# A nanobody against a Dorea helix-turn-helix protein

The target, a helix-turn-helix domain-containing protein from Dorea: MINKKAGKSCGKRKIVQISNASSELIKATIQEKHMSYRGLAKLTGMNVSVISHMCAGTQKRFNKKTIQKLESVLEISIPDISNDAEAIIKDMEEGQTI

The starting nanobody: QVQLQESGGGLVQPGGSLRLSCAASGSLFSIAEMGWYRQTPGNQRELVATIRFLDRTKYADSLKGRFTISRENAENTVYLQMNSLKPEDTAIYYCKYDNKYLPSGREVYWGQGTQVTVSS

Predicted starting complex, target first:
């Protein structure tokens, strides 16, 4: 589904789901690069509260473009598990450890 | 390319302790999954322990809490503390680096191994 207007409209939005392991990876990478959540927010255009919820594992679904920007800034790969039922089940079973 | 150097193996009596070290050269060590595996002649390598970012650890069930994995990111080094050693712990111990989160794709490297011998 494409929504197109005078250059301001969004293209087709795709929501991705990240695993708890990816939330931990993102948090660890921010620490390794000596970044703050505010610094990452400036670089990515994300809301600081969204970054906090992502790293805490309390928000797990995001626009694909948001995750792509994170991957570029952090120089990591963040797998989308939304279409992998086995991965989702395993993630739910392990989710109590974050 | 990551290079891994294991040390700390040797001969020890039953009930003794050893600490293995694995130093990794140049890489995003802190976000890789590091691990120890062991191999006896005629068998496949088996998991001993892994440690990943935020110090999340996993151990082979059979080790009954006798082994502890840890890491020191400032030194790019992972450790295996082995206590209450038994003759069945005799094996070549291998360090593994596994980073599946690189934009370039998954990278896996193994060390050359260090011998641990537990004998009466």
């Amino acid at each position: 589904m494409i929504n197109k207007k005078a250059g301001k409209s969004c293209g087709k939005r795709k929501i991705v789901q990240i695993s708890n392991a990816s939330s931990e990876l993102i948090k660890a990478t921010i620490q390794e690069k000596h970044m703050s959540y505010r610094g990452l927010a400036k670089l990515t255009g994300m809301n600081v509260s969204v970054i906090s919820h992502m790293c805490a594992g309390t928000q797990k679904r995001f626009n694909k473009k948001t995750i792509q920007k994170l991957e570029s800034v952090l120089e990591i790969s963040i797998p989308d598990i939304s279409n992998d039922a086995e991965a989702i089940i395993k993630d739910m079973e392990e989710g109590q450890t974050i | 390319q990551v290079q891994l150097q294991e040390s700390g193996g040797g001969l020890v009596q039953p009930g003794g302790s050893l600490r293995l070290s694995c130093a990794a050269s140049g890489s995003l060590f802190s976000i890789a999954e590091m691990g120890w595996y062991r191999q006896t002649p005629g068998n496949q390598r088996e998991l001993v322990a892994t440690i990943r970012f935020l110090d999340r650890t996993k151990y082979a069930d059979s080790l009954k809490g006798r082994f502890t994995i840890s890491r020191e990111n400032a030194e790019n080094t992972v450790y295996l503390q082995m206590n209450s050693l038994k003759p069945e712990d005799t094996a070549i111990y291998y360090c593994k680096y596994d980073n599946k989160y690189l934009p370039s794709g998954r990278e896996v490297y193994w060390g050359q191994g260090t011998q641990v011998t537990v004998s009466s």

The nanobody's CDR1 and CDR2 loops lie against a target helix carrying A21, E24, L25, A28 and E32, while CDR3 reaches target L25 and the stretch from E75 to P79. Numbering is sequential along each chain. Nothing here is measured: every structure and effect is a prediction. Each step changes the working design, the best nanobody so far.

## The three loops and the target helix

Step 1. What does F53->Y + R56->F + P103->Y do?

Result: It is predicted to be very damaging. No reliable binding mode emerges. Previously, binder F53 lay against target A21, E24, L25 and A28, R56 formed a salt bridge with target E24, and P103 rested on target E75 and I76. Phenylalanine cannot supply that bridge, which may contribute.

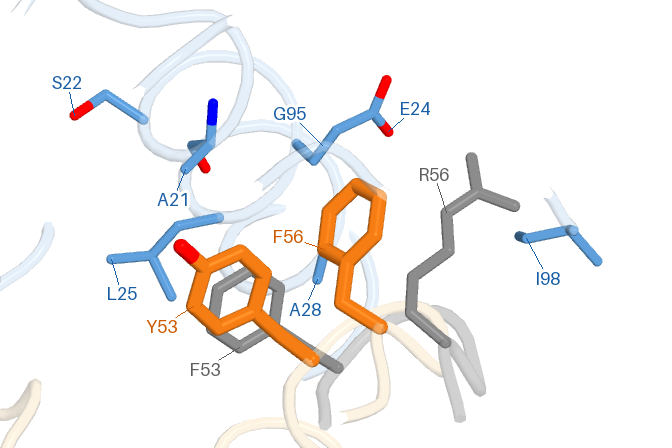
F53->Y and R56->F near target A21, E24, L25 and A28, with old side chains gray, new ones orange and target residues blue. Here and below, any dashes link polar atoms that lie close in one sampled model; the discussion ignores those that don't recur across predictions.

Step 2. How does L28->M + R52->E + S104->H fare?

Result: Affinity is expected to fall. The variant cannot be placed with confidence. Of the three original residues, only R52 had a steady contact, a salt bridge with target E24, which glutamate would probably repel.

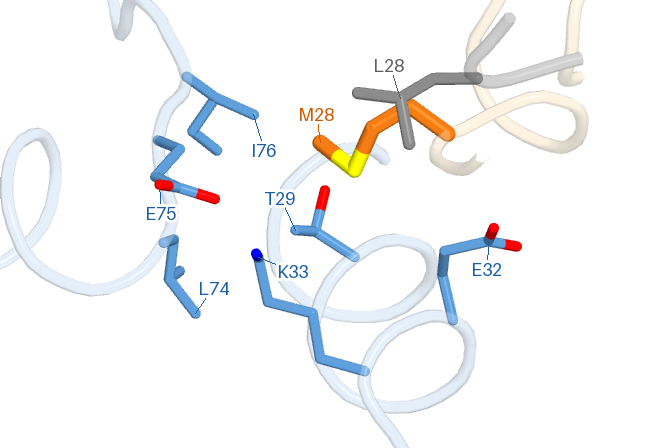
L28->M near target T29, E32 and I76.

Step 3. What follows from I31->Q + F53->G + Y101->W?

Result: The set is predicted to be damaging. Its placement is uncertain. All three original residues leaned on target L25, so adding polarity, removing one ring and enlarging another may disrupt a shared hydrophobic cluster.

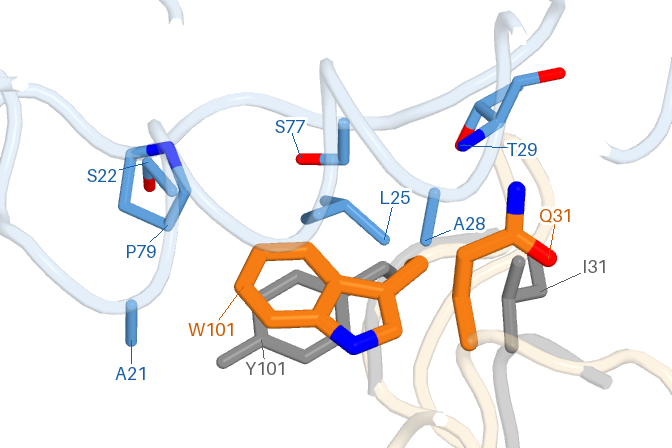
Y101->W and I31->Q, laid onto the earlier pose, near target L25, A28 and S77.

Step 4. What about L28->S in CDR1?

Result: This change is expected to enhance affinity, and it enters the working design. Neither residue touches the target steadily, so contacts do not explain the gain.

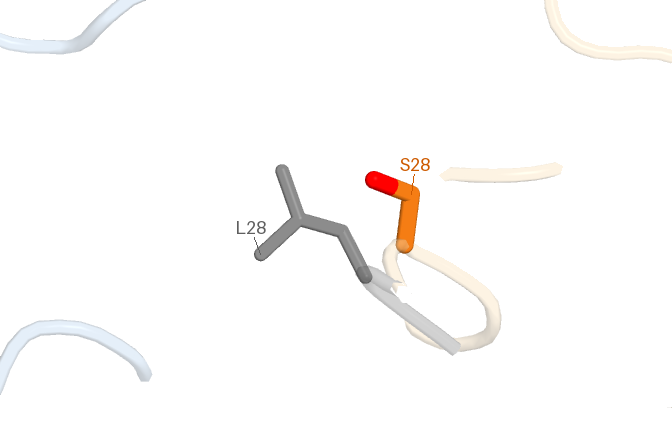
L28->S, with no target residue close enough to draw.

Step 5. How does S30->T + R52->K + Y101->R compare?

Result: It is expected to reduce affinity sharply. No dependable complex is modelled. Binder S30 had hydrogen-bonded to target E32, R52 had paired with target E24, and Y101 had covered target L25 and P79. The first two changes keep similar chemistry, while the third brings charge to a hydrophobic patch, a possible cause.

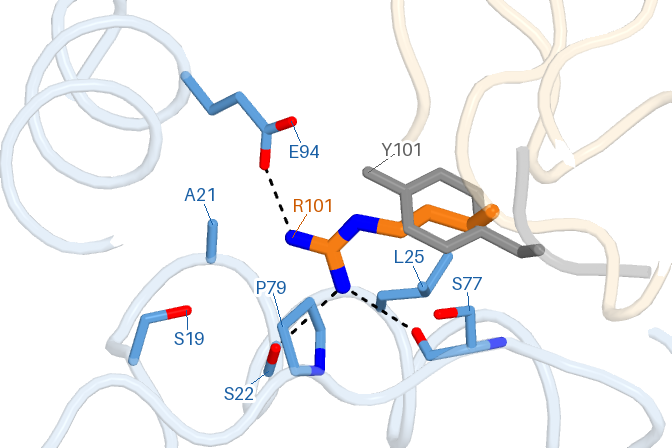
Y101->R near target L25, S77 and P79.

## Positions in CDR2 and CDR3

Step 6. What happens with Y101->F?

Result: Removing the hydroxyl is predicted to be damaging. The ring still meets target L25 and P79, and the backbone still hydrogen-bonds to that of target S77, leaving the loss unexplained.

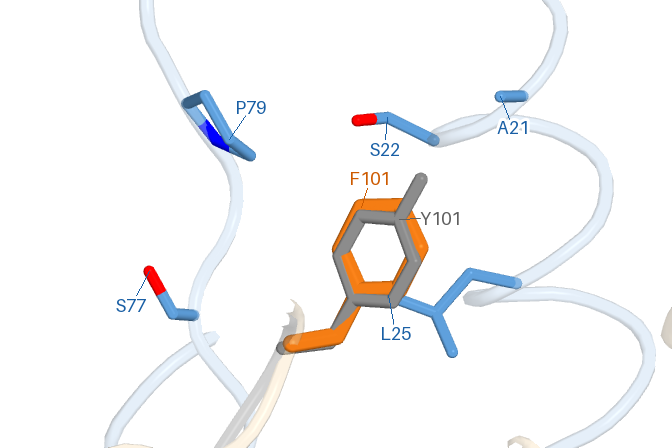
Y101->F near target L25, S77 and P79.

Step 7. What does R56->N + Y101->M + L102->F bring?

Result: A large drop in affinity is expected. The binding mode is unresolved. The changes remove the charge that paired with target E24 and the ring over target L25, either of which could matter. Binder L102 had only grazed target S77.

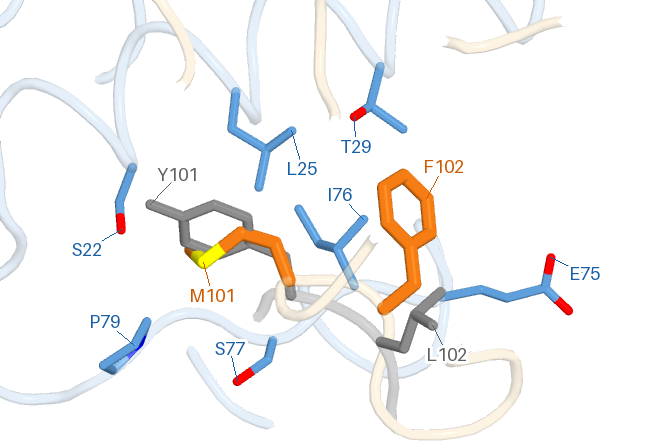
Y101->M and L102->F near target L25, I76 and S77.

Step 8. How does R52->N fare?

Result: It is predicted to be very damaging. Arginine lay against target A21 and paired with E24, whereas the shorter, neutral asparagine holds nothing steadily. The nanobody shifts, and its F53, L54 and R56 lose packing on target A21, A28 and E24 respectively. Arginine appears to anchor CDR2 in this arrangement.

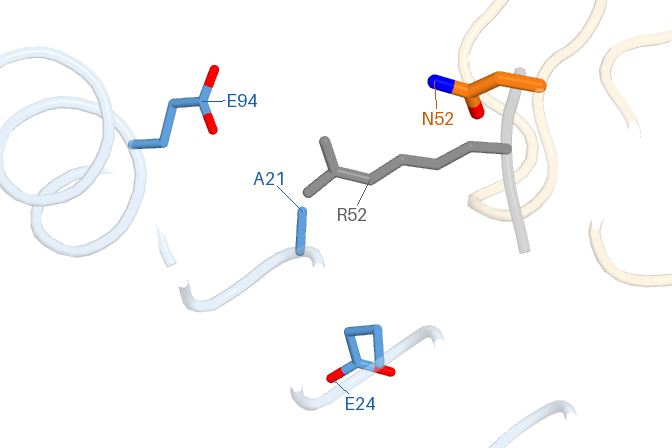
R52->N near target A21, E24 and E94.

Step 9. What comes of S28->M + K58->N + P103->K?

Result: The combination is predicted to be advantageous and becomes the working design. Binder M28 reaches target T29, and its backbone hydrogen-bonds to target E32. N58 gives up a faint touch on target E94. K103 keeps proline's contacts with target E75 and I76, adding E71 and a backbone-to-backbone hydrogen bond with E75. Lysine plausibly suits these acidic surroundings and, unlike proline, has a backbone NH to donate.

The nanobody also moves: R52 leaves target A21 and E24, and L54 leaves target A28. No single change can claim the gain.

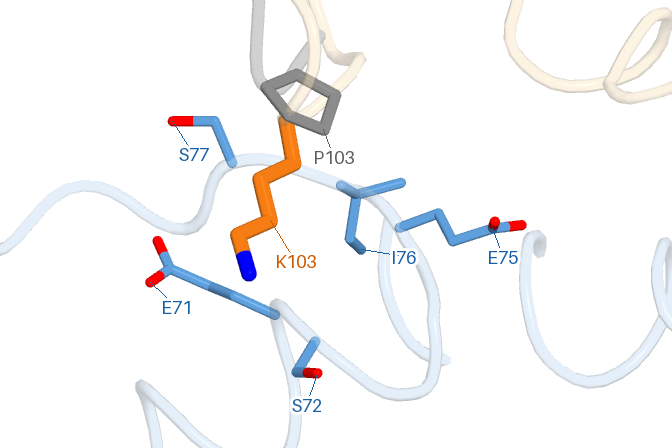
P103->K near target E71, E75 and I76.

Step 10. What does R52->E do here?

Result: It is expected to reduce affinity. Arginine now hydrogen-bonds to the backbone of target I98, while glutamate finds no steady partner, perhaps because it cannot donate such a bond. Elsewhere, binder M28 gains packing on target E32, and K103 trades packing on target E75 for a salt bridge with E71, evidently without compensating.

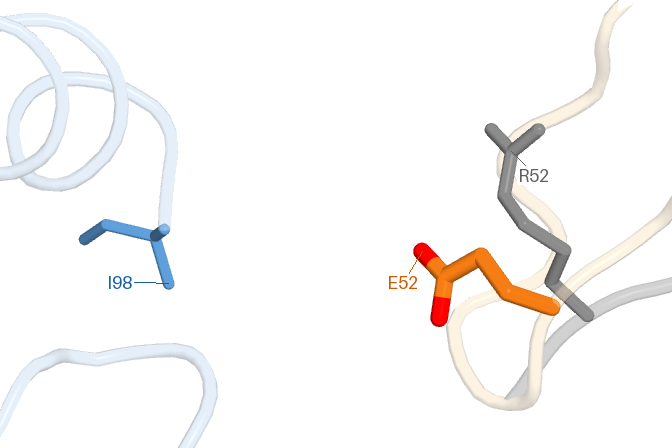
R52->E near target I98.

## CDR1 and CDR2 together

Step 11. How does M28->S + E33->N + R52->N compare?

Result: This set is expected to enhance affinity, and all three changes are carried forward. Binder S28 loses target T29 but keeps the backbone bond to target E32. N33 brushes target Q96, and removes a negative charge facing an acidic target. N52 exchanges the bond to target I98 for hydrogen bonds to the backbone of target M92 and E93, and rests on G95.

The nanobody shifts, bringing F53 onto target M92, L54 onto target E93 and K100 into a salt bridge with target D91, while K103 loses packing on target E71. R52->N alone was predicted to be very damaging in step 8, so its value seems to depend on the surrounding residues and binding geometry.

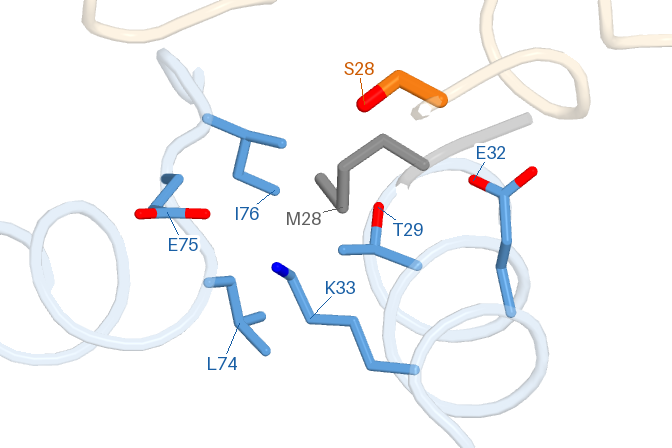
M28->S near target T29, E32 and I76.

## Around Y101

Step 12. What follows from F53->Y + L54->M + Y101->N?

Result: Affinity is expected to fall steeply. Binder Y53 hydrogen-bonds to the backbone of target A21, and M54 swaps target E93 for A21, but positions 53 and 101 both lose target M92. As the nanobody moves, its S30 backbone, N52 and K100 lose bonds to target E32, E93 and D91 respectively. A weakened grip around target M92 may be responsible.

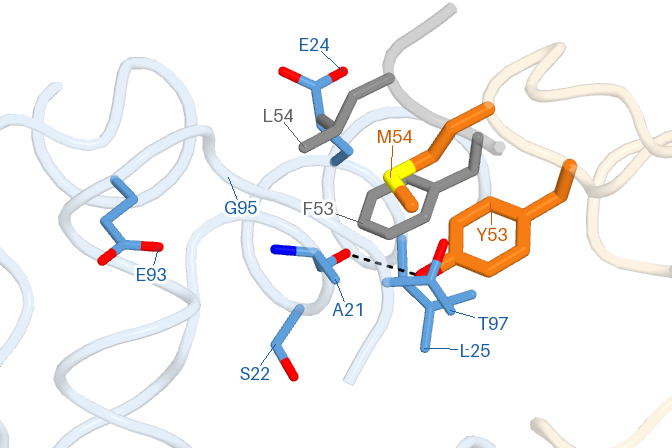
F53->Y and L54->M near target A21, E24, L25 and E93.

Step 13. What about K96->L + D98->Y + Y101->L?

Result: The prediction is that these changes are very damaging. No convincing placement is found. Binder K96 and D98 had no steady target contact but might support CDR3's shape, and leucine may cover target L25 and M92 less well than tyrosine.

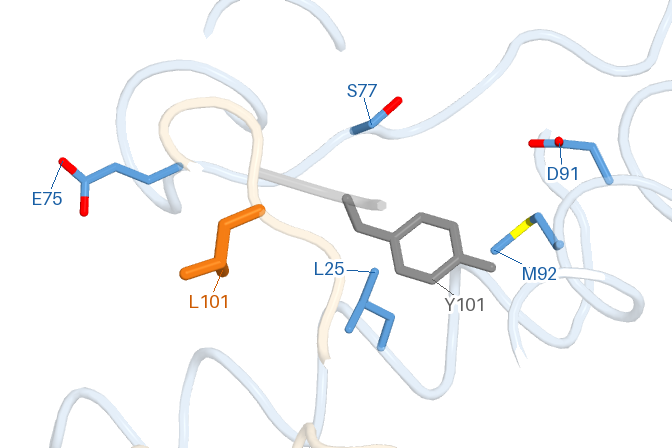
Y101->L near target L25, S77 and M92.

Step 14. How does Y101->F fare in this setting?

Result: It is expected to reduce affinity. Contacts with target L25 and S77 persist, but binder F101 and F53 both lose target M92. Together with step 6, this suggests that the hydroxyl matters, although no hydrogen bond from it is seen.

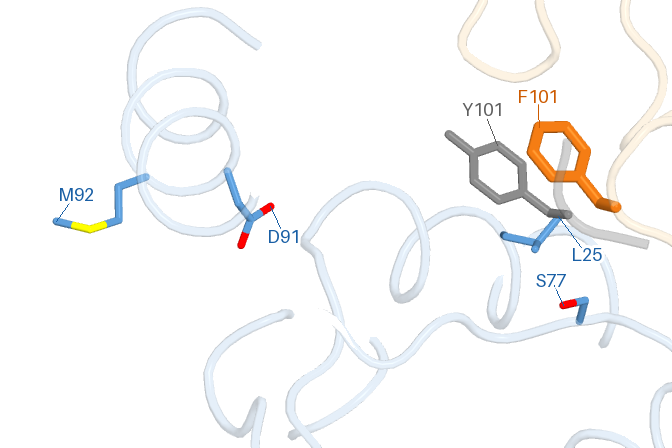
Y101->F near target L25, S77 and M92.

Step 15. What does N33->E + Y101->D + L102->M do?

Result: It is predicted to be highly damaging. Binder E33 loses the light touch on target Q96, and D101 loses target M92. Two added negative charges probably suit this acidic surface poorly. M102 settles on target E75, and the shifted nanobody gains packing on target A21, A28 and E94. However, the backbones of binder F29 and S30 release target E32, and N52 releases target E93.

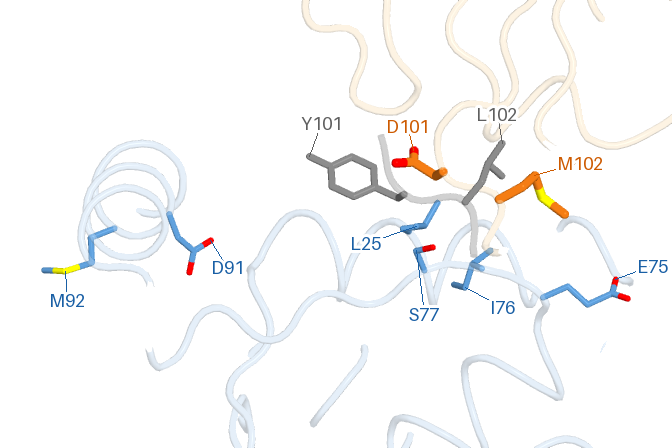
Y101->D and L102->M near target L25, E75, D91 and M92.

Step 16. What comes of L54->I + Y101->K + L102->F?

Result: The variant is expected to reduce affinity greatly. Binder I54 only skims the target where leucine sat against E24 and E93. K101 loses target M92, and F102 stays as peripheral as leucine. The nanobody shifts, adding a contact from its I31 to target A28, but F29 loses target E32, N52 loses target E93 and F53 loses target M92. Hydrophobic fit again appears to suffer.

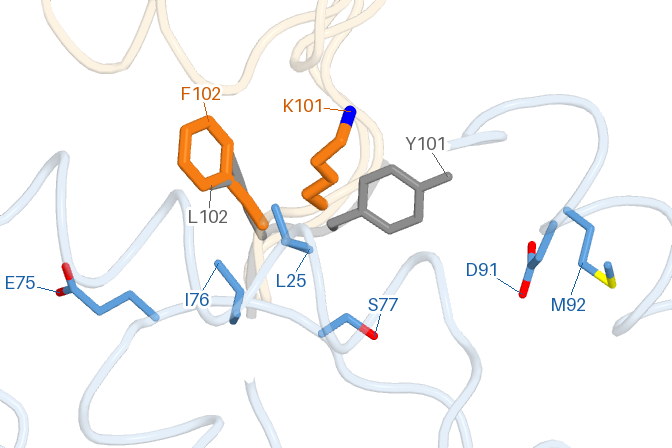
Y101->K and L102->F near target L25, I76 and M92.

## What this target wants

The best design comes from step 11 and carries L28->S + E33->N + R52->N + K58->N + P103->K. It is expected to bind far better than the starting nanobody, with a confidently modelled interface.

Its sequence: QVQLQESGGGLVQPGGSLRLSCAASGSSFSIANMGWYRQTPGNQRELVATINFLDRTNYADSLKGRFTISRENAENTVYLQMNSLKPEDTAIYYCKYDNKYLKSGREVYWGQGTQVTVSS

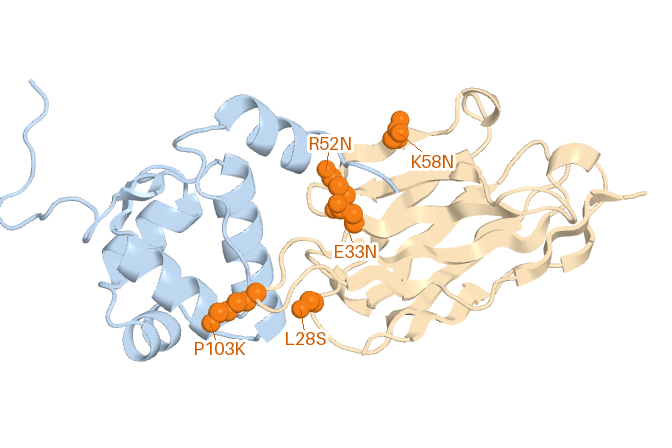
The final complex, with the target pale blue, the nanobody pale orange and side chains that differ from the start as orange spheres.

The predictions favor a hydrophobic centre, with binder I31, F53 and Y101 on target L25, the two rings also on target M92, and L54 alongside. Tyrosine is preferred at 101, where even phenylalanine falls short.

Around that centre, they favor polar partners for the target's acids and exposed backbone. The backbone of binder residues 28 to 30 and the S30 side chain hold target E32. Binder R56 and K100 pair with target E93 and D91, while Y101 and K103 bond backbone to backbone with target S77 and E75. Serine is preferred to leucine at 28, and asparagine suits 52 only in the later context.

The predictions argue against glutamate at 52 and replacing Y101. With less certainty, since these changes came in groups, they also disfavor altering F53 or L54, removing R56's charge, and adding acidic residues facing the target.